# Nanobody variants against a Rhodobacterales cupin domain protein

The target was a cupin domain protein from Rhodobacterales.

Target sequence: MPYPDFITAFPSIDVPFPDDVVQTAVVKSEHGLVAFFTFPKDMELPTHAHGAQWGTVVEGEIELTIGGETKIYKAGDSYSIPAGVEHGALIKAGTRVIDAFEEADRYALKG

Starting nanobody sequence: QVQLVESGGGMVQPGGSLRLSCAASGFTVIDYIMSWVRRAPGKGPEWVSTITPRGSIKNYADSVKGRFTISRDNAKNTLYLQMNSLKPEDTALYYCAADEGFGFEIHWGQGTQVTVSS

Co-folded model of the target and the binder:
Amino acid sequence: MPYPDFITAFPSIDVPFPDDVVQTAVVKSEHGLVAFFTFPKDMELPTHAHGAQWGTVVEGEIELTIGGETKIYKAGDSYSIPAGVEHGALIKAGTRVIDAFEEADRYALKG
Amino acid sequence: QVQLVESGGGMVQPGGSLRLSCAASGFTVIDYIMSWVRRAPGKGPEWVSTITPRGSIKNYADSVKGRFTISRDNAKNTLYLQMNSLKPEDTALYYCAADEGFGFEIHWGQGTQVTVSS
């Protein structure tokens, strides 16, 4: 089930991908940002690190590696990634997640 | 000193083939989602294709699907685009892009020109 219209109306991330690869909606404040992701297709997130992140799987499945430890997260599961800890993911088609980032300028947004 | 350099562009007749390369320096492409984006005269940017870090997932715009093939050689730090059955509407400046995580940090090349005409 997709996010409701008032969520998808939030600004999207400025990515070089079309909506059938990844869909994004972002709410931000001076304290951080919250991003709503939809992955219509399988996706691999490269290994990277940044400020602290929390997230939850709304629908679907991700195989998330945090600090070298790999686990599968399904709908209702949440994950906490401390600042500076390397992580990457394999994301199954049809997955929706909500991620919160302590870095308010994590993503460039489309105007 | 991060740099992406495209090459392999040129003039080709309709139906012809070209292979574009994008060589990276100052960073390692395996940590990036790599894309080709093109800009035709008088138009805005148009996404062409995307390939994931290990190359297991490749996606294409409908306008090029079946004719273009994206690939990467992580050992050579290089991205490729094989373009077959070229059409005049494929005429554009072709850029490669390296994306660390959905727009967080995007590196762009300067582009290589592809011209398809009789």

All structures and effects on binding described here were predicted by computation, and none was measured in a laboratory.

Trial 1. The edit F102→L changed a CDR3 residue whose ring lay among target F17, V22, F37, F39, M43 and L45. Predicted binding was stronger, and the variant became the current lead. Leucine retained target V22, F37, F39 and L45 while giving up F17 and M43. This hydrophobic patch apparently accepted a large aliphatic side chain, although the contacts did not explain the gain.

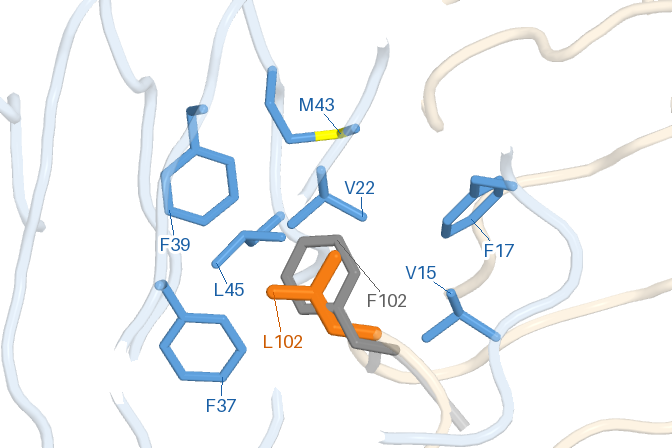
Binder edit F102→L, with the old side chain in gray, the new one in orange and target residues, including F17, V22, F37, F39 and L45, in blue. Each close-up shows one of several predicted models, with close polar atoms joined by dashes; only those that persist from model to model count as bonds in the text.

Trial 2. P53→K/L102→V replaced a CDR2 proline resting against target E44 and P46, and the CDR3 leucine touching target V22, F37, F39 and L45. Predicted affinity decreased sharply. The variant could not be placed reliably on the target, so its contacts were unknown. Either losing the rigid proline or underfilling the hydrophobic patch could have been responsible.

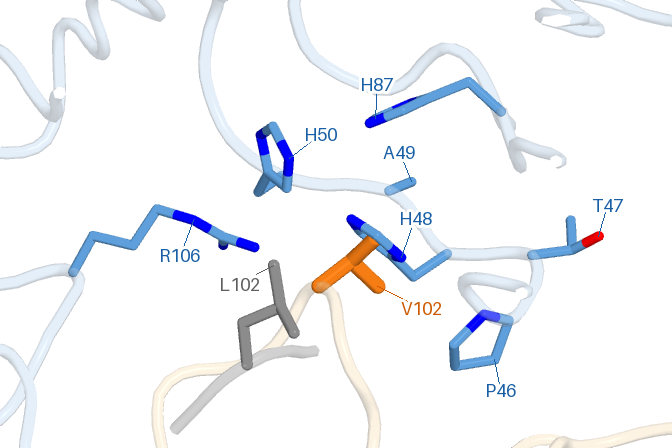
L102→V, with the variant superimposed on the earlier design's pose, shown with target residues including P46, H48, H50 and R106.

Trial 3. F104→Q substituted an amide for a CDR3 ring that lay against target R106 and Y107. The variant came out behind in the prediction. Glutamine touched and hydrogen-bonded to target R106 but lost Y107, while binder L102 gained target F17. The new bond probably did not compensate for the lost nonpolar surface.

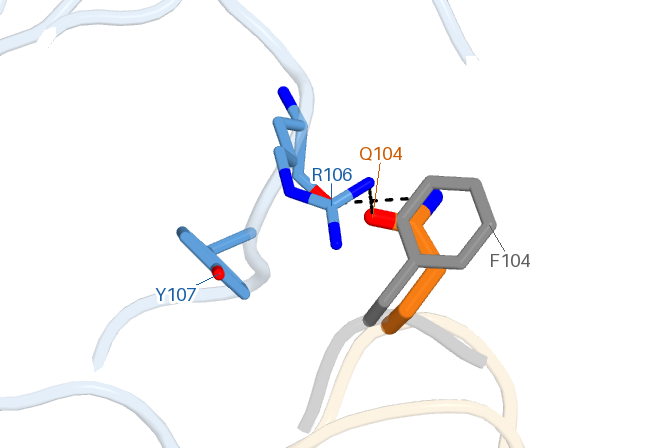
F104→Q beside target R106 and Y107.

Trial 4. D99→A removed the carboxylate from a CDR3 residue in contact with target P16 and F17. Predicted binding was reduced. Alanine kept those contacts, binder S35 gained a hydrogen bond to the target P16 backbone, and binder A97 met the same proline, while binder F104 lost target Y107. These mixed changes offered no clear explanation.

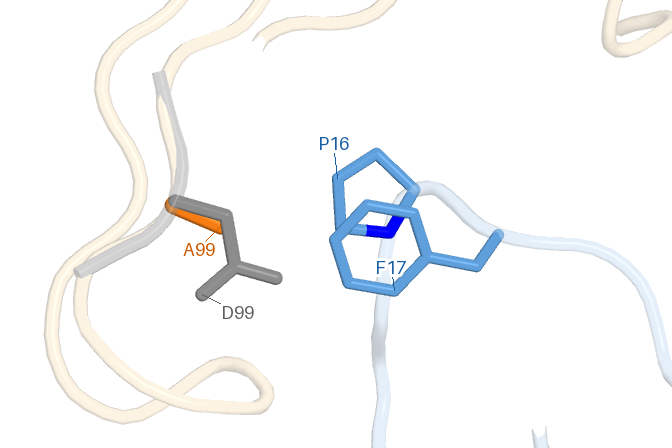
D99→A with target P16 and F17.

Trial 5. In CDR1, D31→T altered a residue that only grazed target P46 and T47. Predicted binding was weaker than that of the current lead. Threonine remained just as peripheral, and binder L102 picked up target F17, so the contacts did not account for the decline.

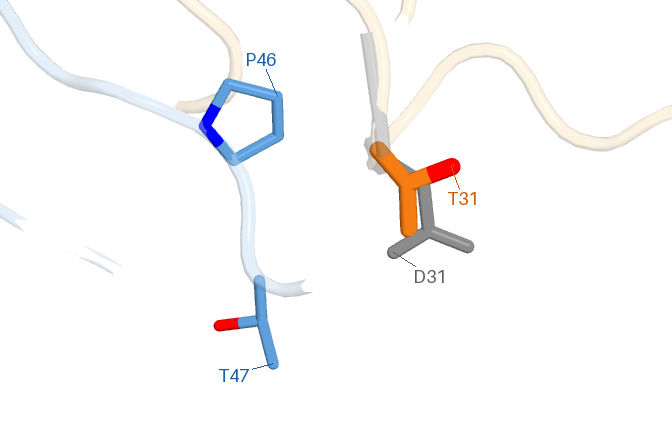
D31→T near target P46 and T47.

Trial 6. N59→Y enlarged a CDR2 residue that scarcely reached target V21, K41 and D42. Predicted affinity increased greatly, and the edit joined L102 in the current lead. Tyrosine lay against target V21, K41 and M43 and hydrogen-bonded to the D42 backbone. Target F17 gained contact with binder L102 but lost binder I33, T50 and D99. The ring probably bridged a gap that asparagine had left open, covering nonpolar surface while presenting a hydroxyl to the main chain.

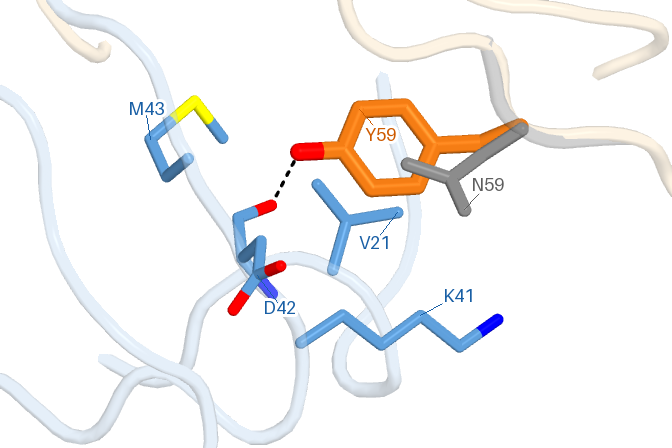
N59→Y among target V21, K41, D42 and M43.

Trial 7. T52→N/Y59→D changed the CDR2 threonine that touched and hydrogen-bonded to target E44, together with the tyrosine spanning target V21, K41, D42 and M43. The pair came out far behind in the prediction. Asparagine preserved the E44 interactions, and aspartate kept target V21 and formed a salt bridge with K41, but lost M43 and the D42 bond. Among other shifts, binder I33 and T50 regained target F17. A charge pair may have been a poor substitute for the ring, although neither edit was tested alone.

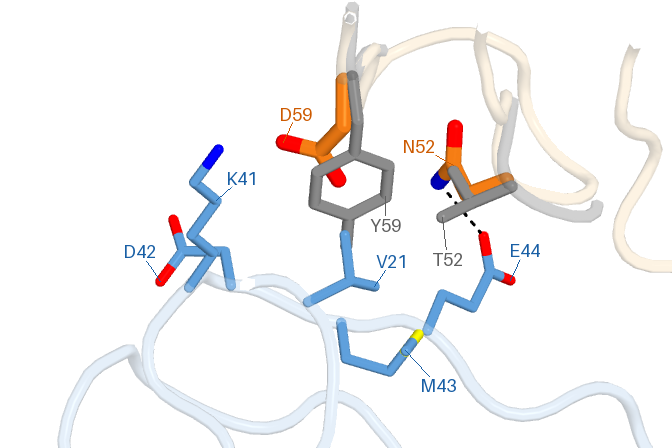
T52→N/Y59→D with target V21, K41, D42, M43 and E44.

Trial 8. E100→K reversed the charge of a CDR3 residue in marginal contact with target P46 and H48. Predicted binding was essentially unchanged, and the current lead was retained. Lysine settled against target H48, while binder A97 reached target P16 and binder L102 reached target V22. The sign of the charge seemed to matter little in this background.

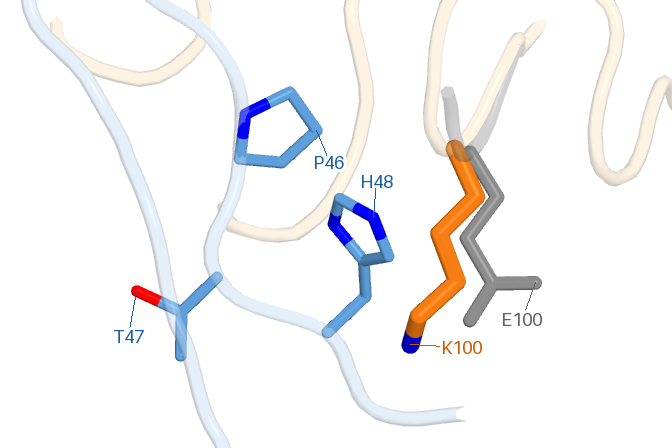
E100→K alongside target P46, T47 and H48.

Trial 9. S56→G/D99→Q altered a CDR2 serine hydrogen-bonded to target E44 and the CDR3 aspartate resting on target P16. Predicted affinity decreased. Glycine hardly reached E44, and glutamine exchanged the P16 contact for a hydrogen bond to the target D14 backbone. Binder G103 gained a main-chain bond with target A108, but binder R54 lost its backbone bond and packing with target E44, and binder Y59 lost target M43. A loosening of CDR2 may have outweighed the gains, whichever edit caused it.

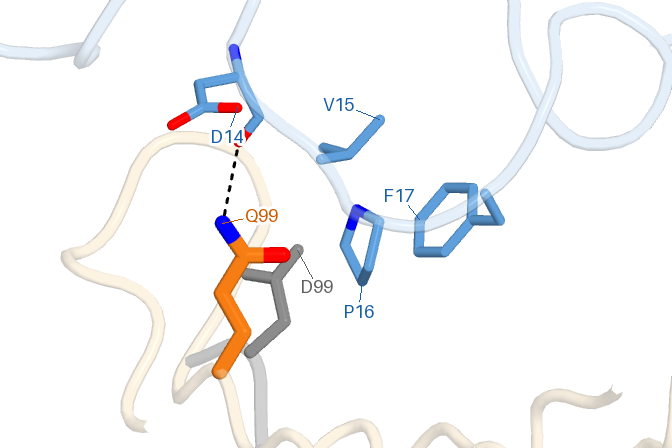
D99→Q beside target D14, V15, P16 and F17.

Trial 10. Y59→V replaced the CDR2 tyrosine that contacted target V21, K41 and M43 and bonded to the D42 backbone. Predicted binding was much weaker. Valine reached only target V21. Hydrophobicity alone thus appeared insufficient here, and the reach and hydrogen bond of tyrosine probably distinguished it from asparagine, aspartate and valine alike.

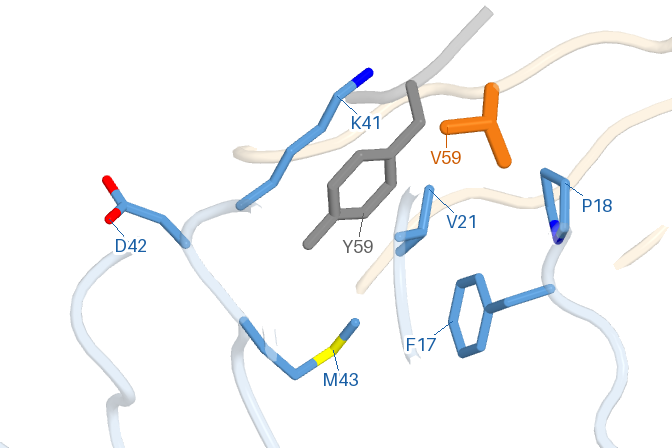
Y59→V with target residues including V21, K41, D42 and M43.

Trial 11. F104→Y added a hydroxyl to the CDR3 ring lying against target R106. The variant came out about level in the prediction and was not carried forward. Tyrosine made the same contact, suggesting that the shared ring supplied the packing and that the hydroxyl found no useful partner.

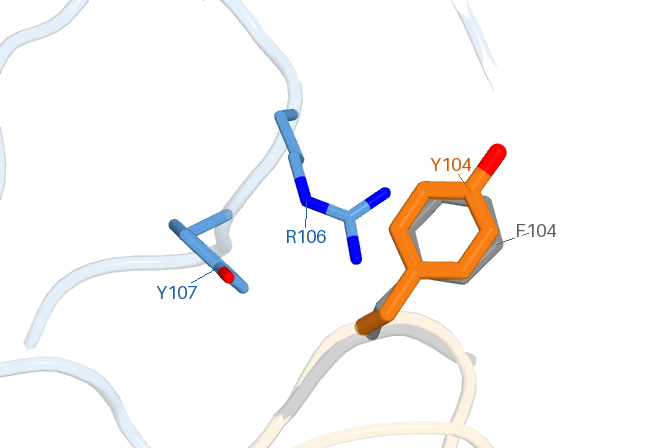
F104→Y next to target R106 and Y107.

Trial 12. T52→K/R54→K/F104→E changed the CDR2 threonine and arginine that both touched and hydrogen-bonded to target E44, the arginine also forming a salt bridge, and the CDR3 ring on target R106. Predicted binding was greatly reduced. No dependable model of the complex emerged. Disturbed geometry around target E44 and lost nonpolar packing on R106 were both plausible causes, even though the new charges were nominally complementary to those residues.

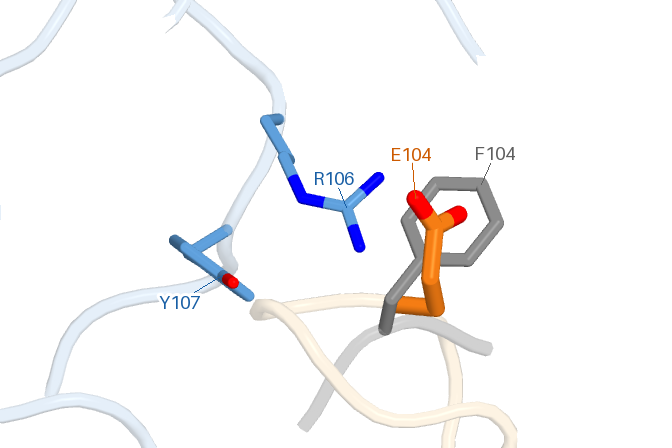
F104→E with target R106 and Y107, the variant superimposed on the earlier design's pose.

Trial 13. D99→W placed an indole at the CDR3 position touching target P16. The variant fell far behind the current lead in the prediction. Tryptophan contacted target V15, P16 and F17, and binder I33 and T50 regained F17. In the binder framework, however, W47 lost target V21 and W108 lost target P16. The bulky side chain may have made its own contacts at the cost of displacing the target loop from the framework.

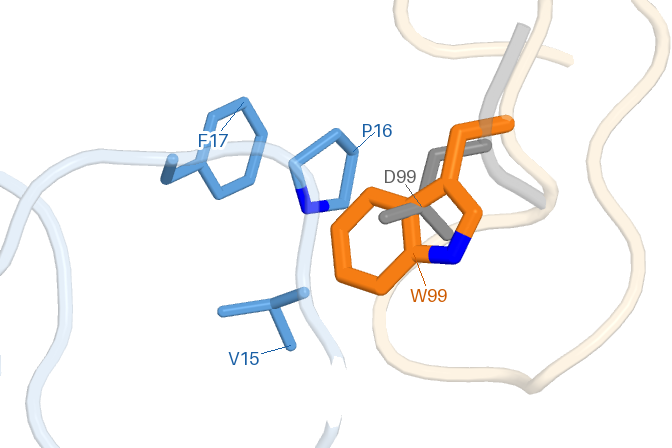
D99→W with target V15, P16 and F17.

Trial 14. G103→R gave a long, charged side chain to a CDR3 position that lightly brushed target I13, D14, V15, Y107 and A108. A large decrease in predicted affinity followed. The arginine lay against target R106, bringing positive charges together, while binder I106 gained target V15. Repulsion was a likely cause, perhaps compounded by crowding or the loss of glycine's backbone freedom.

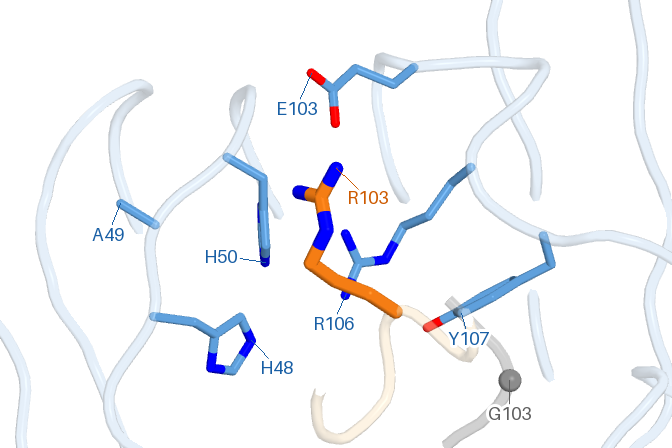
G103→R, with the old binder superimposed on the new pose, shown with target residues including H48, E103, R106 and Y107.

Trial 15. P53→H/A97→K/D99→L altered the CDR2 proline on target E44 and P46, a CDR3 alanine just within reach of target P16, and the CDR3 aspartate resting on P16. Predicted binding was far weaker. Histidine added target L45, leucine kept P16, and lysine found no stable partner. Binder W47 shifted from target V21 to P16, binder R54 lost its packing on target E44, and binder L102 lost target F17. The larger side chains may have unsettled the interface, but their separate effects were unresolved.

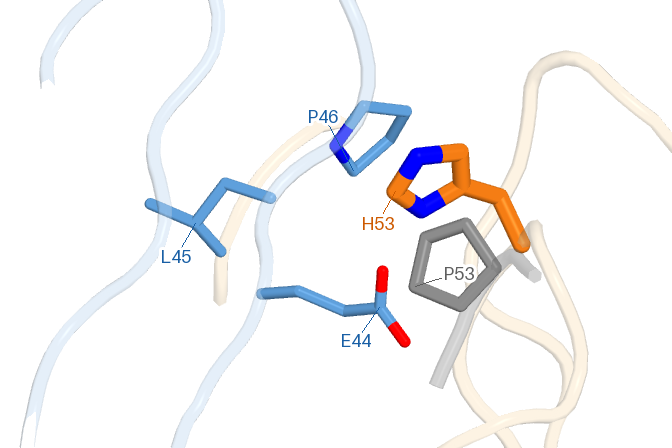
P53→H beside target E44, L45 and P46.

Trial 16. I33→V shortened by one carbon a CDR1 side chain that rested on target P46. Predicted binding was markedly reduced. Valine made only glancing contact with target F17, E44 and P46. Because both side chains were hydrophobic and β-branched, insufficient reach was the most likely explanation.

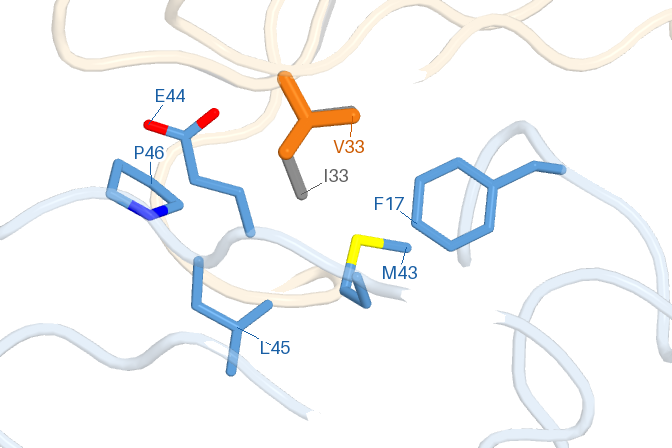
I33→V with target residues including F17, E44 and P46.

Trial 17. I33→L/G55→V/F104→P changed the CDR1 isoleucine on target P46, a CDR2 glycine that skimmed target E44, and the CDR3 ring on target R106. The combination came out ahead in the prediction and became the current lead. Leucine reached target F17, M43 and P46, valine touched target E44 and L90 and bonded to E44 through its backbone, and proline lay against target R106 and Y107. Among other shifts, binder G101 gained a backbone hydrogen bond to target R106, while binder L102 lost target F39 and binder W108 lost target P16. Broader nonpolar packing probably helped, though no single edit could be credited.

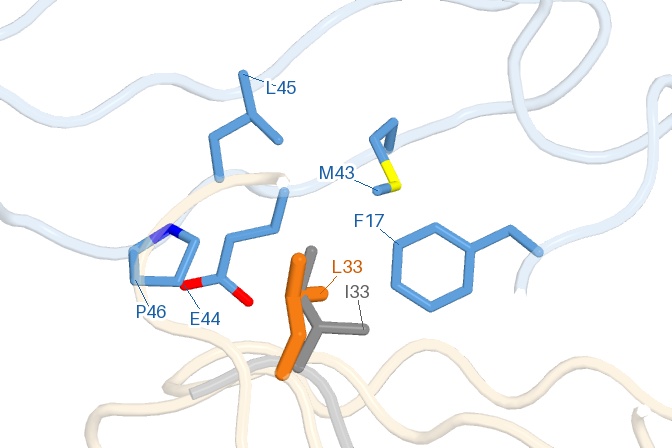
I33→L with target residues including F17, M43 and P46.

Trial 18. Within CDR3, E100→K/L102→F replaced the glutamate that grazed target P46 and H48 and the leucine touching target V15, F17, F37 and L45. Predicted binding was improved, and both edits entered the current lead. Lysine lay against target H48 and hydrogen-bonded to the T47 backbone, while phenylalanine contacted target F17, V22, F37, F39, L45 and Y107. Binder W108 regained target P16, although binder L33 lost target M43 and binder P104 lost target R106 and Y107. Since lysine had been neutral in trial 8 and leucine preferred in trial 1, the benefit probably depended on the pairing or on the intervening edits.

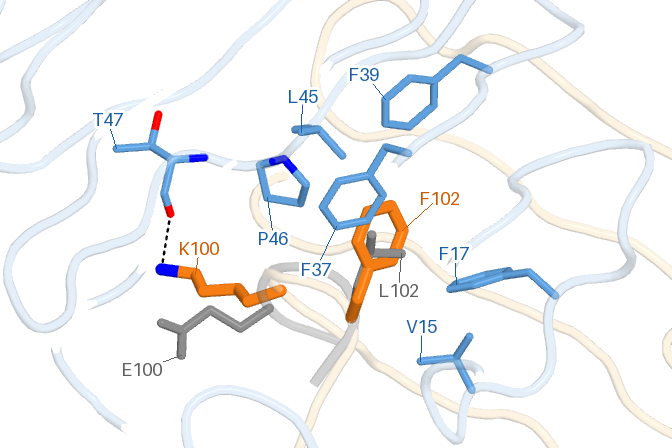
E100→K/L102→F among target residues including F17, F37, F39, L45 and T47.

Trial 19. K100→W replaced the CDR3 lysine that touched target H48 and bonded to the T47 backbone. Predicted affinity decreased, leaving the current lead in place. Tryptophan kept both interactions, binder F102 gained target V15, and binder P104 recovered target R106 and Y107. The contacts therefore left the decline unexplained.

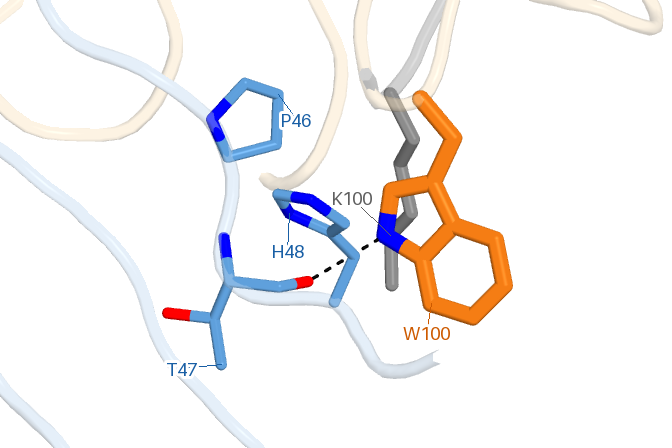
K100→W near target P46, T47 and H48.

The best design overall was that of trial 18, whose predicted binding was far stronger than that of the starting nanobody and whose interface was modelled with confidence. It carried I33→L/G55→V/N59→Y/E100→K/F104→P, with position 102 returned to phenylalanine.

Final nanobody sequence: QVQLVESGGGMVQPGGSLRLSCAASGFTVIDYLMSWVRRAPGKGPEWVSTITPRVSIKYYADSVKGRFTISRDNAKNTLYLQMNSLKPEDTALYYCAADKGFGPEIHWGQGTQVTVSS

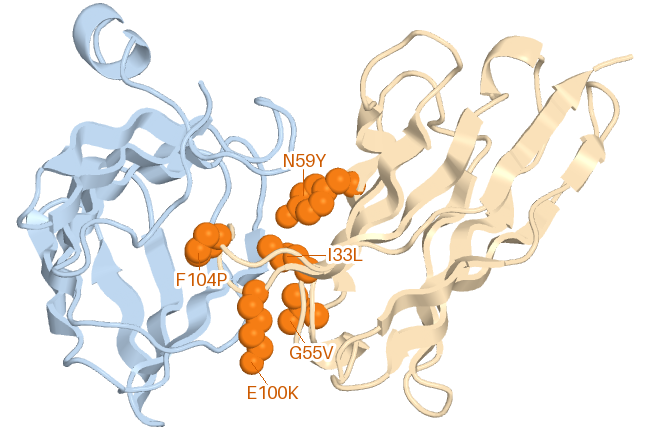
The whole final complex, with the target in pale blue, the binder in pale orange and side chains that differ from the start as orange spheres.

Taken together, the predictions favored a binder that covered the target's hydrophobic patch around F17, V22, F37, F39 and L45 with a large nonpolar side chain at position 102, either leucine or phenylalanine according to context. The clearest single preference was for tyrosine at binder position 59, which spanned target V21, K41 and M43 and bonded to the D42 backbone. Binder position 33 suited an aliphatic residue long enough to reach target P46, such as isoleucine or leucine, while framework W47 and W108 lay against the target loop containing P16.

Around this core, the favored design held target E44 with hydrogen bonds from binder T52 and the backbones of R54 and V55, with P53 packed alongside. It met target R106 through the backbones of binder G101 and G103. Aspartate was preferred at binder position 99 and, over threonine, at 31, for reasons the contacts did not reveal. Lysine fared better than tryptophan at binder position 100, and position 104 accommodated an aromatic ring or, in combination with other edits, proline.

The predictions disfavored shorter side chains at binder positions 33 and 59, tryptophan at 99, glutamine at 104, and arginine at 103 beside target R106. Added contacts did not by themselves ensure stronger predicted binding, particularly when established packing was lost elsewhere.